The surface that this nanobody came to cover was mostly one face of a β-sheet, along with some adjoining loops, on an acylphosphatase from an unclassified Helicobacter.

Target sequence: MTYHILATGKVQGVGFRNMTERLAKLLNLKGTVQNLENGQVEIYINADEKDLESLKASLFEGNSKSRLDKLDCKVIDDIDFEDFVVLR

Starting nanobody: QVQLQESGGGLVQAGGSLRLSCAASGSTSGINEMGWYRQAPGKEREFVATIASYGYTNYADSVKGRFTISRDNAKNTVYLQMNSLKPEDTAVYYCAVRKLVVGRRPRVYYYWGQGTQVTVSS

This is the structural model for those sequences.
Amino acid sequence: MTYHILATGKVQGVGFRNMTERLAKLLNLKGTVQNLENGQVEIYINADEKDLESLKASLFEGNSKSRLDKLDCKVIDDIDFEDFVVLR
Amino acid sequence: QVQLQESGGGLVQAGGSLRLSCAASGSTSGINEMGWYRQAPGKEREFVATIASYGYTNYADSVKGRFTISRDNAKNTVYLQMNSLKPEDTAVYYCAVRKLVVGRRPRVYYYWGQGTQVTVSS
Repeated sequence: MTYHILATGKVQGVGFRNMTERLAKLLNLKGTVQNLENGQVEIYINADEKDLESLKASLFEGNSKSRLDKLDCKVIDDIDFEDFVVLR
Repeated sequence: QVQLQESGGGLVQAGGSLRLSCAASGSTSGINEMGWYRQAPGKEREFVATIASYGYTNYADSVKGRFTISRDNAKNTVYLQMNSLKPEDTAVYYCAVRKLVVGRRPRVYYYWGQGTQVTVSS
């Protein structure tokens, strides 16, 4: 499954993308994470439902600087990612 | 490769309304977000509203309840309905689209319009 995720909150300039990358690599998930011009963070991820829920729970737990208010998630047409990449 | 055509700007009295439109053409496959940003003289460009391809919306606090973003996916067109306009809404409004190009490593591109002036007189 490929998921498109929009994260809303205090999520830019607080290490959120790096945290997402570390979590994705620990779960052996492929995809991308990027800051958006509107202040959100966008994530694409190849995952099953169990790994997606684990990722979401860890993102809500967050780090000492971030505050995640909302994740909007949707299943999309499959994209076969080779790696997990932080995009600029 | 994405061309943006903005329209709907103009001069309006405070309390009035305007509707902005932006049509995307060219290589539009992979557009996953469309939106509006604005820049007043002497200020940095600021986020106004975005809409994801699935309909999720996000608004700047300063415009919530007054502005409504919508899109027509078949026409690749985004709209901004601006109601209860205030002089502080005076700015150049830029349409922007975000495109994901899928490949061995995905790439993301922003495309920006030329802007349309909105002037709200007191």

All structures and binding outcomes here were computed, not measured. Each variant was compared with the parent, meaning the best design at that point. Residues are numbered sequentially along each chain, not by an antibody scheme.

## Variant 1: V102M

V102M, in CDR3, reduced predicted binding. Neither the starting nanobody nor this variant could be placed reliably on the target, so there were no contacts to explain the difference. Val102 stayed.

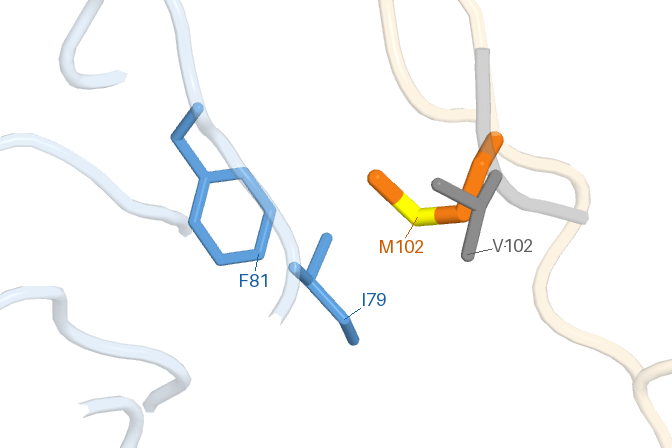
V102M, with the old side chain in gray, the new one in orange, and target residues Ile79 and Phe81 in blue. These views use one predicted model apiece and draw its polar contacts as dashes; only those that persist from model to model count as bonds in the text.

## Variant 2: Y54S

With Y54S in CDR2, predicted binding improved. The parent had no dependable placement, whereas this variant settled onto the target, with Ser54 hydrogen bonding to target His4. The serine also lay against target Lys74 and made a backbone hydrogen bond to it. A small polar side chain may have let the loop approach the sheet more easily than a bulky ring did. This variant became the parent.

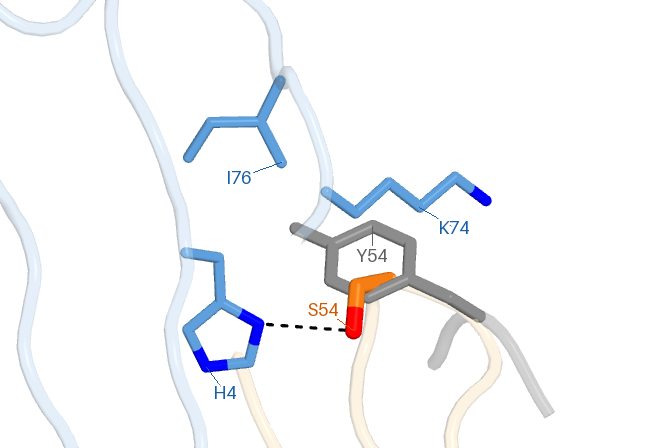
Y54S with target residues His4, Lys74 and Ile76.

## Variant 3: Y56W

The modelled interaction got stronger with Y56W, also in CDR2. Tyr56 had rested on target Leu6, Asp72 and Cys73, hydrogen bonding to the Cys73 backbone. Tryptophan gave up that bond but kept the packing and extended it to target His4 and Lys74. Binder Ser54 also lost its backbone bond to Lys74, so the broader coverage of the indole ring apparently outweighed the polar losses. The edit was carried forward.

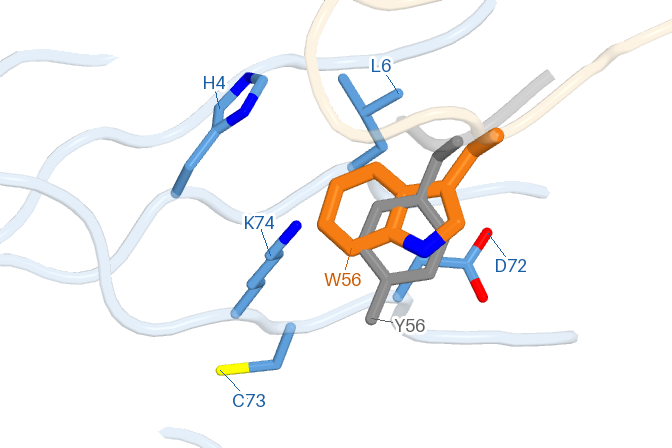
Y56W with target residues His4, Leu6, Asp72, Cys73 and Lys74.

## Variant 4: V102M

On the new parent, V102M made computed binding go down. Val102 touched target Ile79, and the longer methionine reached Phe81 as well. The contacts alone did not explain the decline, though holding a flexible chain in place may have cost more than the added contact returned. The edit was dropped.

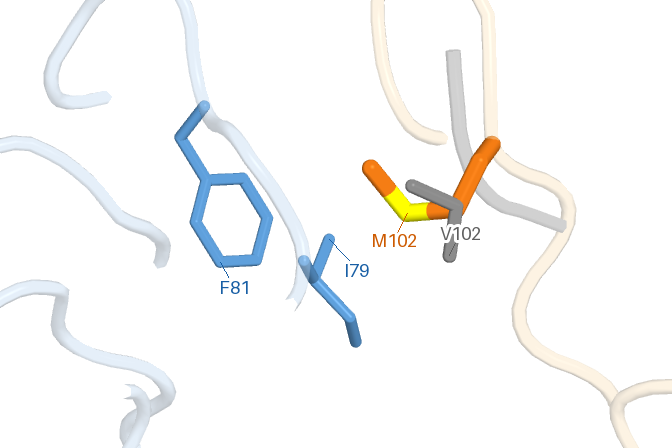
V102M with target residues Ile79 and Phe81.

## Variant 5: N32L

Predicted binding was much weaker after N32L in CDR1. Asn32 had hydrogen bonded to target Glu42 and Tyr44, and with leucine the nanobody no longer had a reliable position on the target. Leucine is similar in size but its side chain cannot hydrogen bond, which suggested that this part of the sheet needed a polar partner. Asn32 was retained.

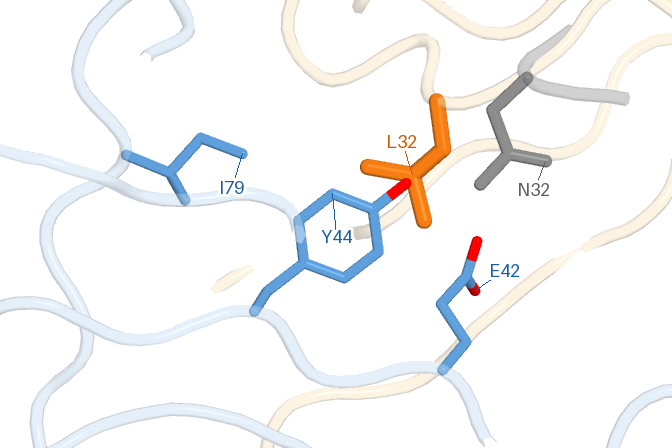
N32L with target residues Glu42, Tyr44 and Ile79.

## Variant 6: N58Y

N58Y, in CDR2, greatly improved predicted binding. Asn58 had contacted only Gln40 on the target, while tyrosine lay across Thr8, Asn38 and Gln40. Flat rings can pack well against polar side chains, and this one probably helped by spanning the sheet and the neighboring loop. The variant became the parent, now carrying Y54S, Y56W and N58Y.

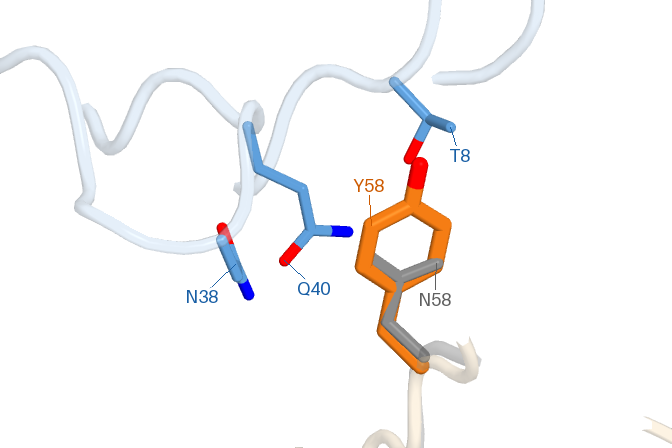
N58Y with target residues Thr8, Asn38 and Gln40.

## Variant 7: V102M

With Tyr58 in place, V102M weakened the modelled interaction. As before, methionine added target Phe81 to the Ile79 contact that valine already made. The same outcome in three backgrounds pointed to a local preference for the compact, branched valine, which stayed.

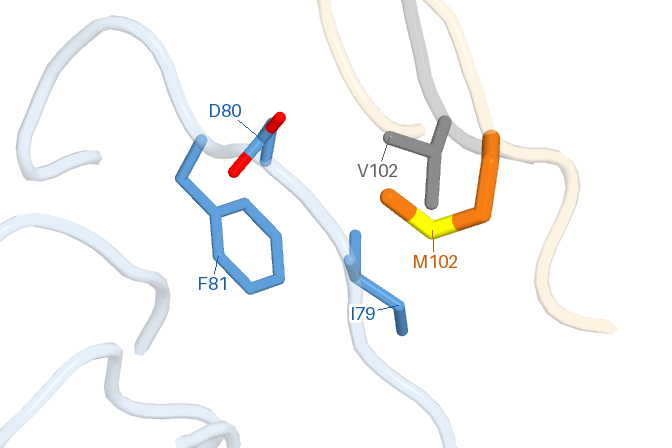
V102M with target residues Ile79, Asp80 and Phe81.

## Variant 8: S54Y

S54Y restored the starting residue, and computed binding went down. Tyrosine hydrogen bonded to target His4, as serine had, and added packing against His4, Lys74 and Ile76. However, binder Trp56 lost its own contact with His4. The two large rings may have competed for the same patch, so that extra contact at one position came at a neighbor's expense. Ser54 was kept.

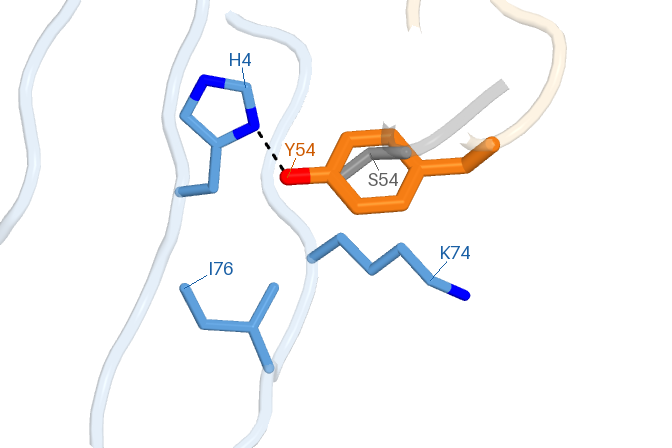
S54Y with target residues His4, Lys74 and Ile76.

## Variant 9: W56Y

The reversal W56Y was expected to hurt binding. Tyrosine recovered the hydrogen bond to the backbone of target Cys73 but lost tryptophan's reach to His4 and Lys74. This supported the idea that ring coverage mattered more here than that bond, and Trp56 remained.

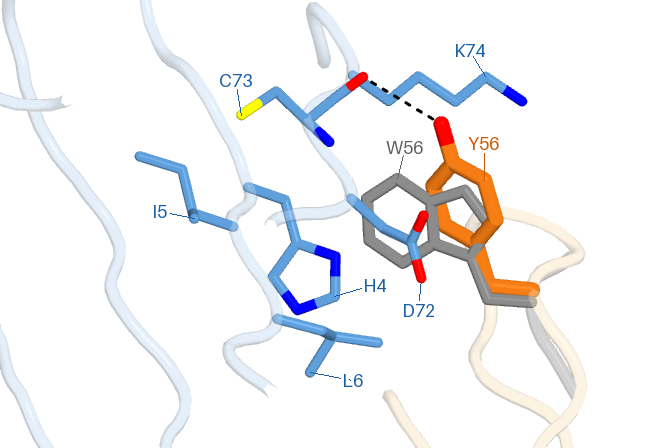
W56Y with target residues His4, Ile5, Leu6, Asp72, Cys73 and Lys74.

## Variant 10: Y110K

Predicted binding was reduced by Y110K in CDR3. Tyr110 had leaned on target Glu37 and hydrogen bonded to its backbone, and lysine replaced this with a salt bridge to the same residue.

Elsewhere, binder Tyr58 gained contacts with target Leu6 and Asp72. Against that, target Asn38 lost its backbone bond with binder Tyr37 and its packing with binder Thr50, and binder Ser54 let go of target His4. The charge pair seemingly could not make up for a looser hold on the target loop, and the edit was discarded.

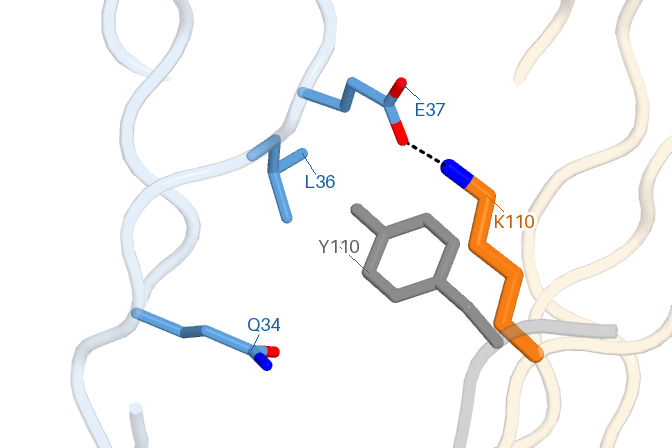
Y110K with target residues Gln34, Leu36 and Glu37.

## Variant 11: E33D

Computed binding went down sharply with E33D in CDR1. Glu33 had hydrogen bonded to target Asn38, while aspartate, one methylene shorter, only grazed target Leu36. Binder Ser54 and Trp56 lost their contacts with target His4, and binder Tyr58 traded target Thr8 for Leu6 and Asp72. Since the charge was unchanged, reach was the likely problem. Glu33 stayed.

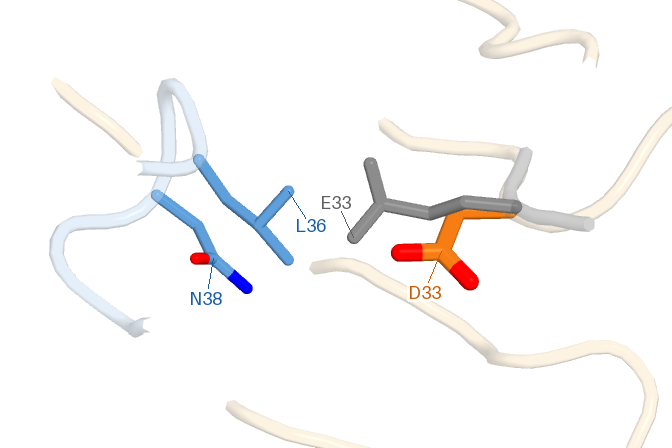
E33D with target residues Leu36 and Asn38.

## Variant 12: T50W

T50W, in CDR2, made the modelled interaction far weaker. Thr50 had sat against target Asn38 and hydrogen bonded to it. The variant gave no trustworthy complex to inspect, but a plausible reading was that an indole could not fit where the small threonine met the target loop. The parent was kept.

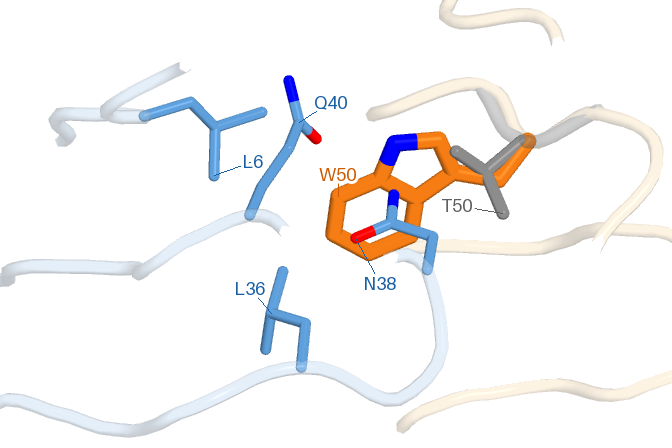
T50W, superimposed on the parent's placement, with target residues Leu6, Leu36, Asn38 and Gln40.

## Variant 13: E33M

After E33M, predicted binding was greatly reduced. Methionine found hydrophobic partners in target Leu6 and Leu36, and binder Arg98 gained a hydrogen bond to target Gln34. But glutamate's bond to target Asn38 was gone, as were the backbone bond from binder Tyr37 and the packing from binder Thr50 and Tyr58 to that residue. Together with E33D, this suggested that position 33 needed both length and a polar tip. The edit was not kept.

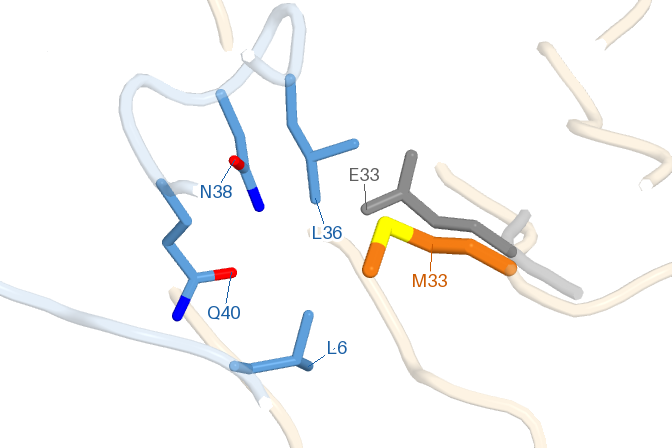
E33M with target residues Leu6, Leu36, Asn38 and Gln40.

## Variant 14: Y58Q

Y58Q was expected to hurt binding badly. Glutamine kept the contact with target Gln40 but not those with Thr8 and Asn38, and binder Tyr37 lost its bond to the Asn38 backbone. Glutamine thus behaved much like the original asparagine, implying that a longer amide was no substitute for a ring. Tyr58 remained.

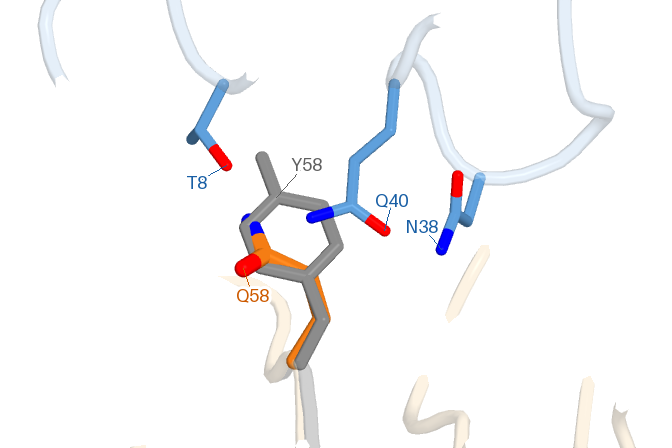
Y58Q with target residues Thr8, Asn38 and Gln40.

## Variant 15: R98F

The CDR3 edit R98F left predicted binding much weaker. Arg98 had packed against target Leu36 and formed a salt bridge with target Glu42, whereas the variant could not be positioned with confidence. Phenylalanine offers hydrophobic surface but no charge, so the lost salt bridge was a likely cause, perhaps along with the rigid ring's shape. Arg98 was retained.

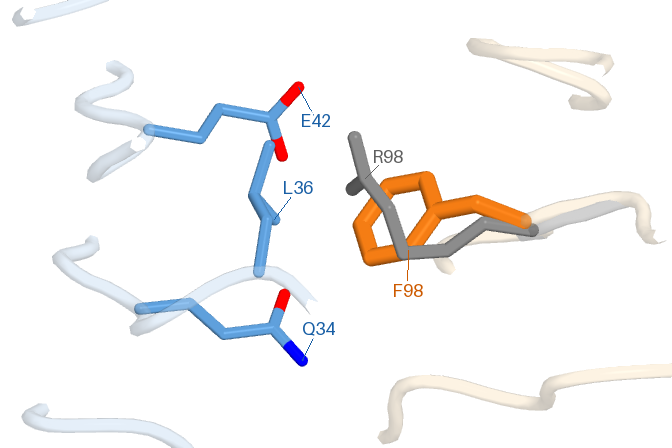
R98F, superimposed on the parent's placement, with target residues Gln34, Leu36 and Glu42.

## Variant 16: L100I

With L100I in CDR3, computed binding went down. Both isomers rested on target Tyr44, so the contacts offered no explanation. Branching closer to the backbone may have suited the loop less well. Leu100 stayed.

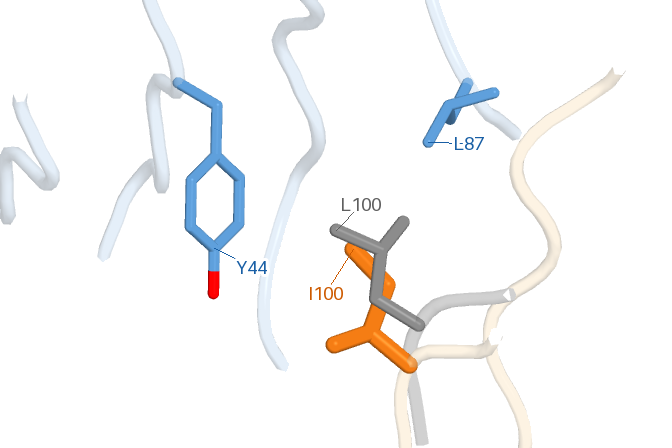
L100I with target residues Tyr44 and Leu87.

## Variant 17: S53K

The modelled interaction got weaker with S53K in CDR2. Ser53 had only brushed target His4, and lysine found no lasting partner. Next door, binder Ser54 lost its hydrogen bond to His4, so the long, charged chain may have disturbed the loop while adding nothing. The edit was dropped.

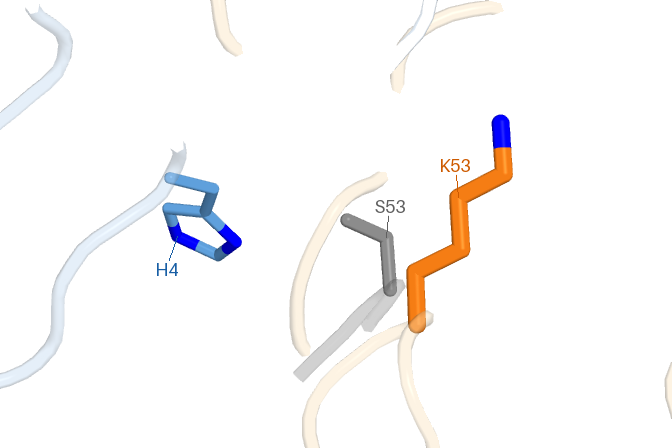
S53K with target residue His4.

## Variant 18: Y110F

Y110F strongly reduced predicted binding. The ring still lay against target Glu37, but without the hydroxyl it could not bond to that residue's backbone. Binder Tyr37 lost its bond to target Asn38, binder Thr50 lost its packing there, and binder Tyr58 exchanged target Thr8 for Leu6 and Asp72.

The hydroxyl probably helped seat the target loop. Lysine had also lost this bond, and its salt bridge may have softened the penalty. Tyr110 was kept.

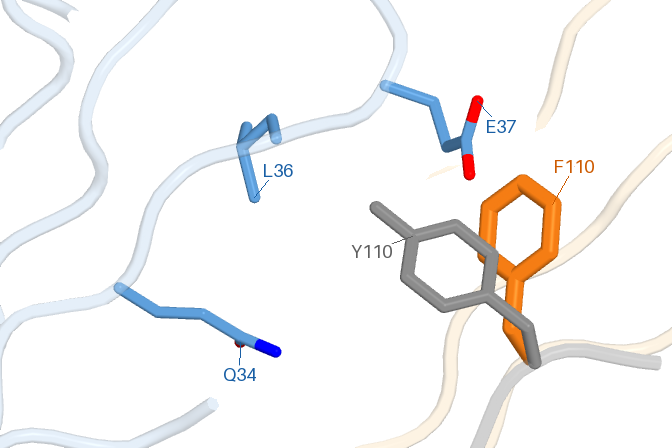
Y110F with target residues Gln34, Leu36 and Glu37.

## Variant 19: A52Y

Predicted binding was weaker with A52Y in CDR2. Ala52 had made only glancing contact with target His4 and Leu6. Tyrosine packed against target Leu6 and Leu36 and hydrogen bonded to Asn38 and Gln40. Meanwhile, binder Thr50 lost its hold on Asn38, and binder Asn32 lost its bond to target Glu42. The new contacts appeared to displace more valuable ones, and Ala52 stayed.

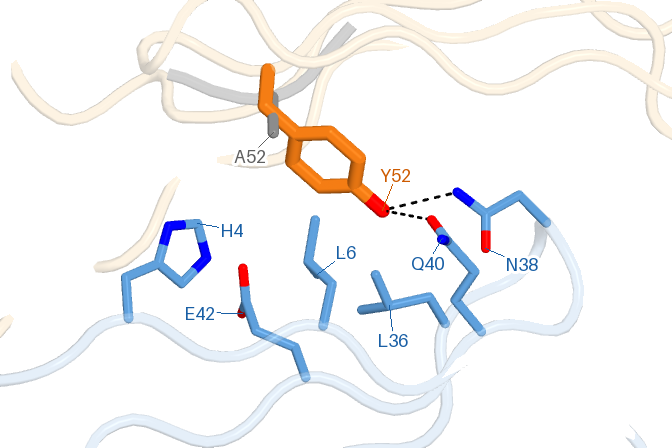
A52Y with target residues His4, Leu6, Leu36, Asn38, Gln40 and Glu42.

## What the predictions favored

The best design was variant 6, carrying Y54S, Y56W and N58Y. Its predicted binding was far stronger than that of the starting nanobody, and its interface was modelled with moderate confidence.

Final nanobody: QVQLQESGGGLVQAGGSLRLSCAASGSTSGINEMGWYRQAPGKEREFVATIASSGWTYYADSVKGRFTISRDNAKNTVYLQMNSLKPEDTAVYYCAVRKLVVGRRPRVYYYWGQGTQVTVSS

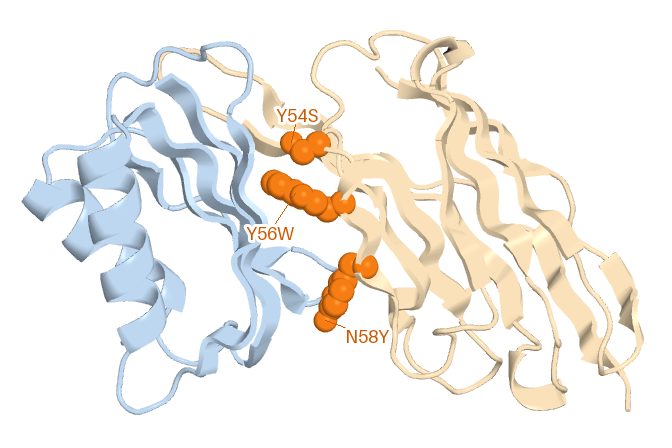
The final complex, with the target in pale blue, the binder in pale orange, and side chains that differ from the start as orange spheres.

On the target's sheet, the predictions favored broad aromatic side chains from CDR2: Trp56 over target His4, Leu6 and Asp72 to Lys74, and Tyr58 over target Thr8, Asn38 and Gln40. Beside those rings, they favored small residues at binder positions 52, 53 and 54.

Around target Glu37 and Asn38, they favored precisely placed polar groups: the binder's long Glu33, its small Thr50 and the hydroxyl of its Tyr110. Binder framework residues Tyr37, Phe47 and Trp112 also touched this loop but were never edited. Target Glu42 was best served by a hydrogen bond from binder Asn32 and a salt bridge from binder Arg98. For hydrophobic packing, binder Leu100 suited target Tyr44, and binder Val102 suited target Ile79.

The predictions argued against adding bulk at binder positions 50, 52, 53, 54 and 102, shrinking or removing the rings at 56 and 58, and shortening or stripping the polar side chains that met target Glu37, Asn38 and Glu42, even by edits as conservative as E33D or Y110F.